Interviewer: The target is a thiamine-binding protein domain-containing protein from Streptomyces: MTGQSRRVYEIHVHVPVGKDAQELQEVISLILCPVPDHAPPCPVPWATAAVGTQINVGLYATEEEANRLLVEIATVAKGANVTLHHDVDPADYQELIRQYEIEAGPR

The starting nanobody, numbered sequentially like the target, is: QLQLVESGGGLVQAGGSLRLSCTASGSVSQMGWFRQGPGKEREFVASISGSGSITYYVDSVKGRFTISRDNAKNTLYLQMNSLKSEDTAVYYCAAVYSENGISTLHWGKGTRVTVSS

Computed backbone of the complex, before any changes:
């Protein structure tokens, strides 16, 4: 088994009408980093942003980590449509890549 | 259109065992089991990576439940041992399906497990 390379992914959470997007965003943040204030280091470098009726979750992860997070987020996002996007420009998330390299230390 | 079909549910005495199966109609990556008990929300039980090499379990089932998969048959399994009344639920298969660079989570219709004392 070769080691999986990390890539940038984006999970899109389409918040249903009538649901509190900020509350869902906080629940998602706890999945991504279950420590107070979501302070680094977290298991997977992440960032969230609300874009209209959508929460975007940027990840620097292996494919298996991204799939696991898709499952966990979809589970808590009751009634929301949740998608994992594979074709994300790494330039959009350079800070996540840099953070991972700092936290992971020497290769 | 991806379909997931669960089977293997039934009535079992506390302390007994059941094996659940879920067959996918096409190729999927990560798969998992969830359950919904009476009056409760759906909760995570176990998941397994596409290759089968990495597994996760909710704490309440660790040591009692084993998730596995047979990729030649597109089939997911859950071996449930030492069953307790709190394991009573409808068990749902879930799978990650990818198309055109986008992955989504798909659900089966569920199979009922009842654990009696």

Designer: Every structure and binding outcome we discuss is computed rather than measured.

Interviewer: Binder Ser29 hydrogen-bonds to target Asn67. What does serine 29 to glycine do to complex formation?

Designer: It is predicted to be strongly disfavoured relative to the template, our best design so far. No reliable pose emerges, perhaps because glycine lacks the hydroxyl to engage that amide.

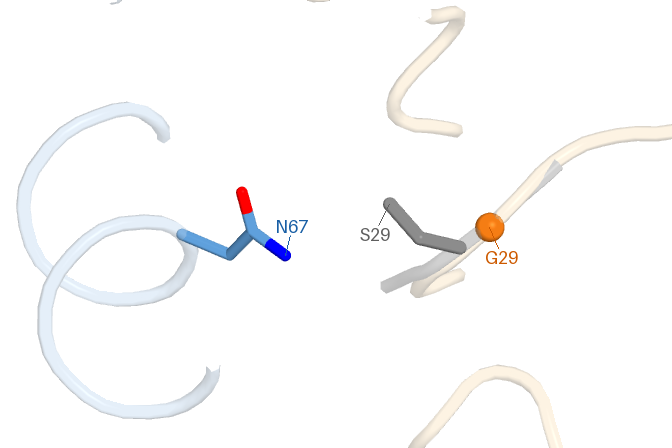
Serine 29 to glycine near target Asn67, with the old side chain gray, the new orange and target residues blue. In every panel, a dashed line is a polar contact in that particular model; the description keeps to bonds found in a majority of the models.

Interviewer: Binder Ser49 rests against target Glu64. Give me a call on serine 49 to arginine: keep, cut, or indifferent?

Designer: Cut; predicted binding worsens greatly, with no dependable pose. Arginine complements glutamate's charge, but may be too long for this spot.

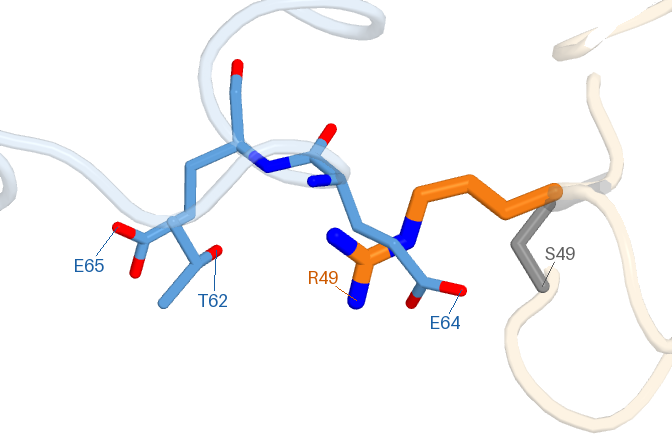
Serine 49 to arginine, overlaid on the template's pose, with target Thr62, Glu64 and Glu65.

Interviewer: Binder Ser98 grazes target His86, and Ile102 lies against target Thr83 and His85. Does serine 98 to tyrosine plus isoleucine 102 to tyrosine weaken binding?

Designer: Yes, it is predicted to. Tyr98 meets target His86 and Tyr102 keeps the isoleucine's partners, so the contacts don't explain the decline.

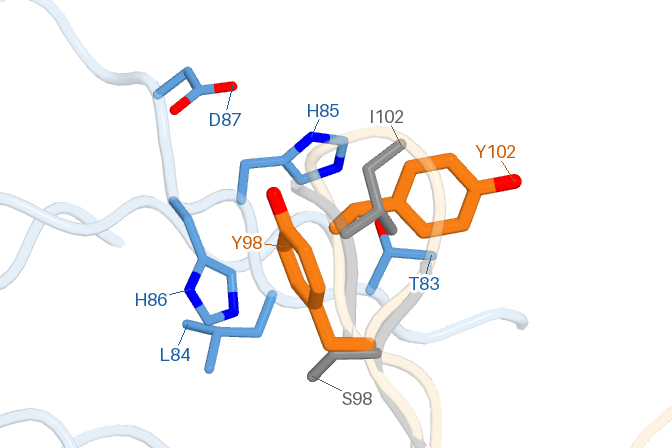
Serine 98 and isoleucine 102 to tyrosine, with target Thr83 through Asp87.

Interviewer: Binder Gln30 touches target Asn67 and Arg68, hydrogen-bonding to the latter's backbone, while Ile54 brushes target Glu64. Where does glutamine 30 to glycine plus isoleucine 54 to serine stand?

Designer: Far behind the template in predicted binding, without a credible pose. Losing the glutamine's contacts is a plausible cause, though neither mutation is isolated.

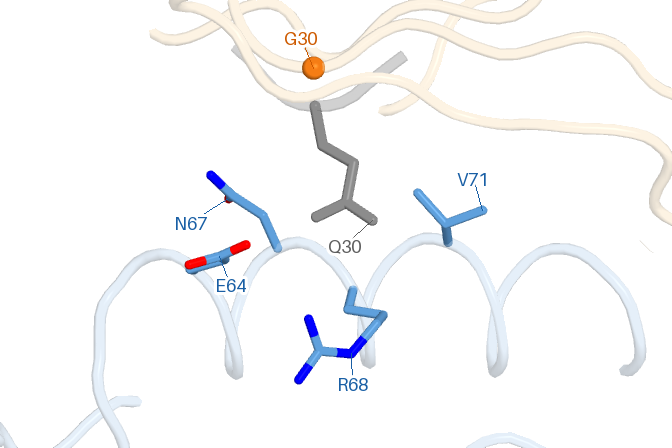
Glutamine 30 to glycine, with target Glu64, Asn67, Arg68 and Val71.

Interviewer: Predict the outcome of isoleucine 54 to asparagine, at that same faint contact with target Glu64.

Designer: Complex formation is predicted to be favoured, and this mutant becomes the template. Asn54 hydrogen-bonds to Glu64, whose carboxylate probably suits an amide better than a hydrocarbon. Binder Gln30 also shifts its packing from target Asn67 to Val71.

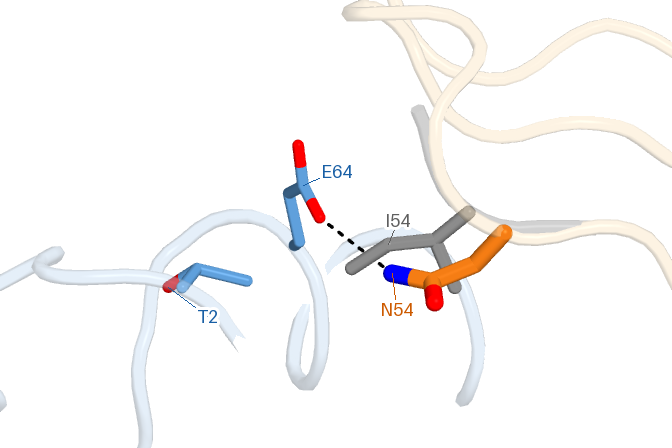
Isoleucine 54 to asparagine, with target Thr2 and Glu64.

Interviewer: Binder Ser98 skims target His86, and binder Gly101 shares a backbone hydrogen bond with it. Your call on serine 98 to asparagine plus glycine 101 to asparagine?

Designer: Keep; modelled binding improves, so both join the template. The backbone bond survives, both asparagines lean on target His86, and Asn101 also reaches target Asp87. Fuller coverage of this loop probably helps, though I can't divide the credit.

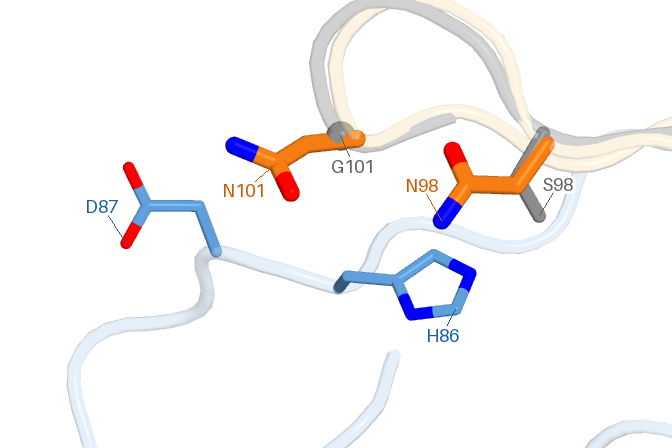
Serine 98 and glycine 101 to asparagine, with target His86 and Asp87.

Interviewer: Binder Val96 contacts target Leu70, and Thr104 contacts target Thr83. Does valine 96 to glycine plus threonine 104 to valine weaken binding?

Designer: Yes, severely in the prediction, which finds no trustworthy pose. The cause could be lost hydrophobic packing on the target helix, a lost hydroxyl beside its strand, or both.

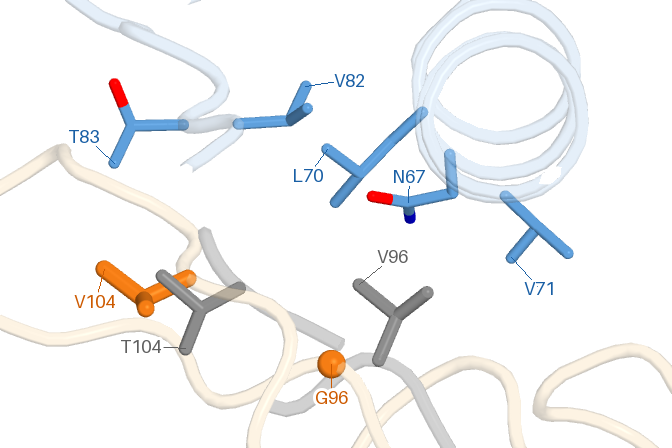
Valine 96 to glycine and threonine 104 to valine, with target Leu70, Thr83 and neighbours.

Interviewer: With Val96 still against target Leu70, where does valine 96 to phenylalanine stand?

Designer: Far behind the template in computed binding. The nanobody cannot be placed reliably, suggesting that the ring is too bulky here.

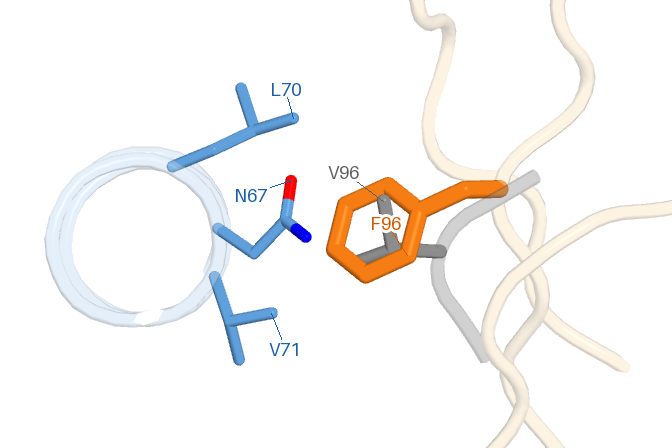
Valine 96 to phenylalanine, with target Asn67, Leu70 and Val71.

Interviewer: At that same contact, how does valine 96 to alanine affect complex formation?

Designer: It is predicted to be disfavoured. Ala96 only just reaches target Asn67 and Leu70, so a methyl group probably underfills the space.

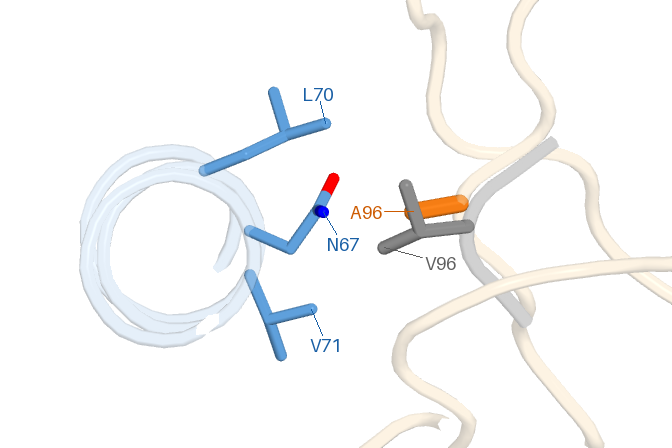
Valine 96 to alanine, with target Asn67, Leu70 and Val71.

Interviewer: Binder Asn98 sits against target His86, and Ile102 against target Thr83 and His85. Asparagine 98 to glutamine plus isoleucine 102 to asparagine: keep, cut, or indifferent?

Designer: Cut; expected binding falls sharply. Gln98 still touches target His86, but binder Asn101 stops packing there. Asn102 touches and hydrogen-bonds to target His85 while losing Thr83. That bond may be poor compensation for nonpolar contact along the strand.

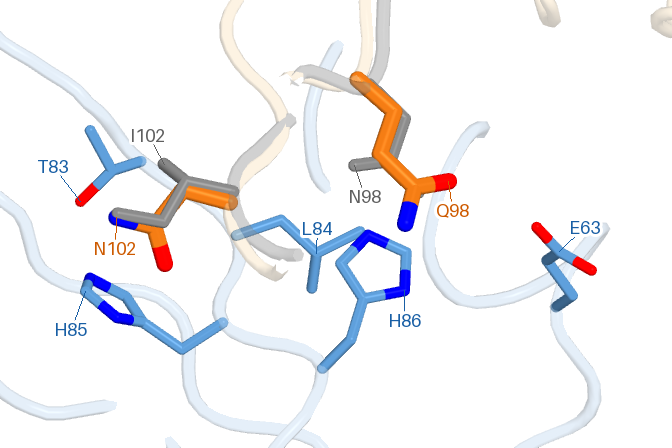
Asparagine 98 to glutamine and isoleucine 102 to asparagine, with target Thr83 through His86.

Interviewer: Binder Ser103 nestles against target Leu84, pairs with it backbone to backbone, and hydrogen-bonds to target His86. Does serine 103 to isoleucine weaken binding?

Designer: Yes, the predicted loss is large, with no convincing pose. Isoleucine removes the hydroxyl, and its branched bulk may push the paired backbones apart.

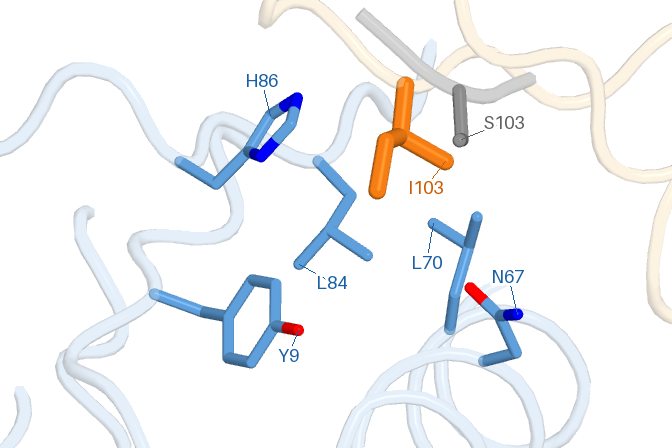
Serine 103 to isoleucine, with target Leu70, Leu84, His86 and neighbours.

Interviewer: Binder Ser47 has no consistent target contact. Where does serine 47 to glutamate stand?

Designer: Ahead in predicted binding, making it the new template. Glu47 forms a salt bridge with target Arg68, and binder Tyr56 gains a hydrogen bond to target Glu64. These apparently outweigh the packing that binder Gln30, Phe34 and Glu41 lose against target Val71, Thr75 and Lys78, respectively.

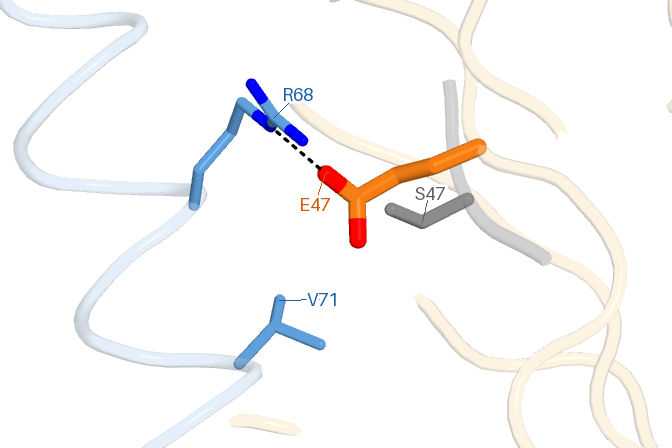
Serine 47 to glutamate, with target Arg68 and Val71.

Interviewer: Binder Asn98 still rests on target His86. What do you predict for asparagine 98 to glutamine alone?

Designer: Complex formation is predicted to be essentially unaffected, so the template keeps Asn98. Gln98 holds the same contact. Binder Phe34 and Trp107 pick up target Thr75, while Gln30 and Asn101 stop packing against target Asn67 and His86, respectively. Either amide seems acceptable, which points to isoleucine 102 to asparagine as the earlier pair's problem, although the template has since changed.

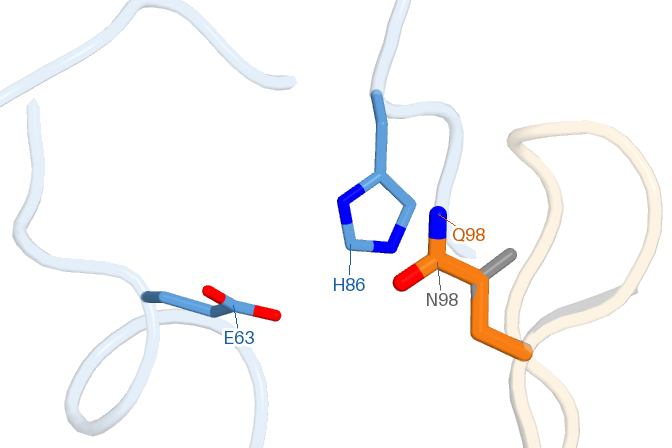
Asparagine 98 to glutamine, with target Glu63 and His86.

Interviewer: Binder Ile102 meets target Thr83 and His85, and Leu105 meets target Val71 and Ala74. Your call on isoleucine 102 to valine plus leucine 105 to glycine?

Designer: Cut; computed binding is much worse. Val102 keeps both partners, but Gly105 merely brushes target Leu70 and Val71. The binder loses Ser29's hydrogen bond, Ser49's packing and Glu41's salt bridge to target Lys78. Meanwhile Gln30 hydrogen-bonds to target Glu64's backbone, Phe34 meets target Glu72, and Val96 meets target Asn67. Removing the leucine may unsettle the whole interface, but the pair doesn't establish that.

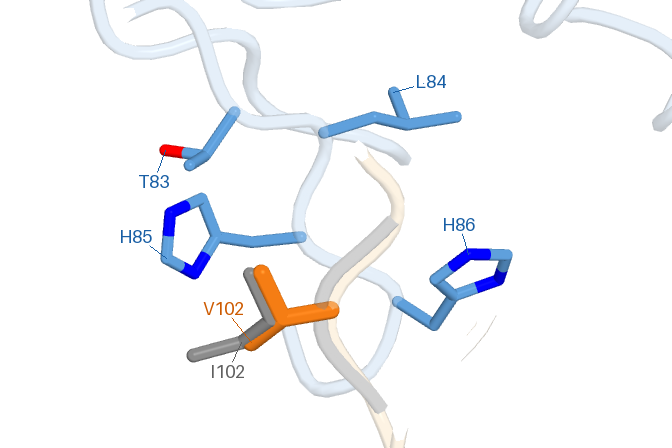
Isoleucine 102 to valine, with target Thr83 through His86.

Interviewer: Does valine 96 to asparagine, at the contact with target Leu70, weaken binding?

Designer: Yes, predicted binding drops steeply, and no pose is dependable. Asparagine is near valine's size, so its polarity is the likely mismatch with leucine.

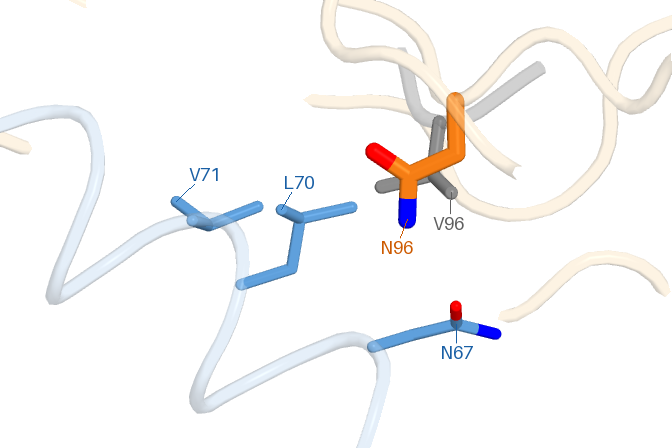
Valine 96 to asparagine, with target Asn67, Leu70 and Val71.

Interviewer: Binder Leu105 lies on target Val71 and Ala74. Where does leucine 105 to arginine stand?

Designer: Far behind the template in modelled binding, with no reliable placement. A long, charged side chain probably fits badly on this nonpolar helix face.

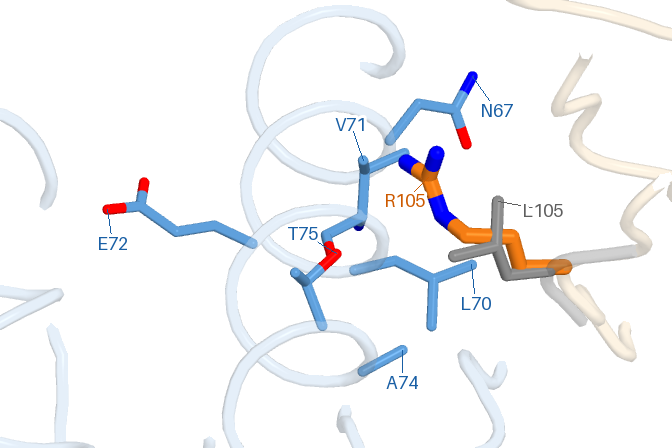
Leucine 105 to arginine, overlaid on the template's pose, with target Val71, Ala74 and neighbours.

Interviewer: Which design ranks highest overall?

Designer: The one combining serine 47 to glutamate with isoleucine 54, serine 98 and glycine 101 to asparagine. It has a confidently modelled interface and far better predicted binding than the start: QLQLVESGGGLVQAGGSLRLSCTASGSVSQMGWFRQGPGKEREFVAEISGSGSNTYYVDSVKGRFTISRDNAKNTLYLQMNSLKSEDTAVYYCAAVYNENNISTLHWGKGTRVTVSS

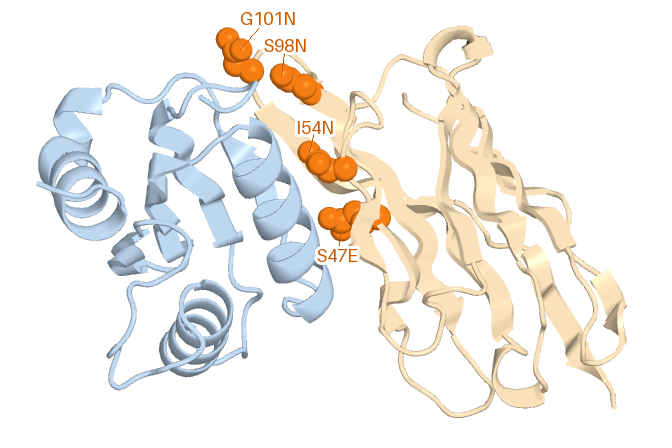
The whole final complex, with the target pale blue, the binder pale orange and side chains that differ from the start as orange spheres.

Interviewer: What does this target want from a binder?

Designer: On the helix's polar side, the predictions favour matching partners: binder Glu47 for target Arg68, Asn54 and Tyr56 for target Glu64, and Ser29 for target Asn67. Binder position 49 does far better with serine than arginine.

On the helix's nonpolar patch, they favour fitted aliphatic side chains: binder Val96 against target Leu70, and Leu105 against target Val71 and Ala74.

Along the target's strand and loop, they favour backbone pairing from binder positions 101 and 103, serine at 103, probably isoleucine at 102, and amides at 98 and 101 together around target His86.

They argue against glycine at binder position 29, shrinking, enlarging or adding polarity to Val96, branched bulk at 103, and arginine at 105.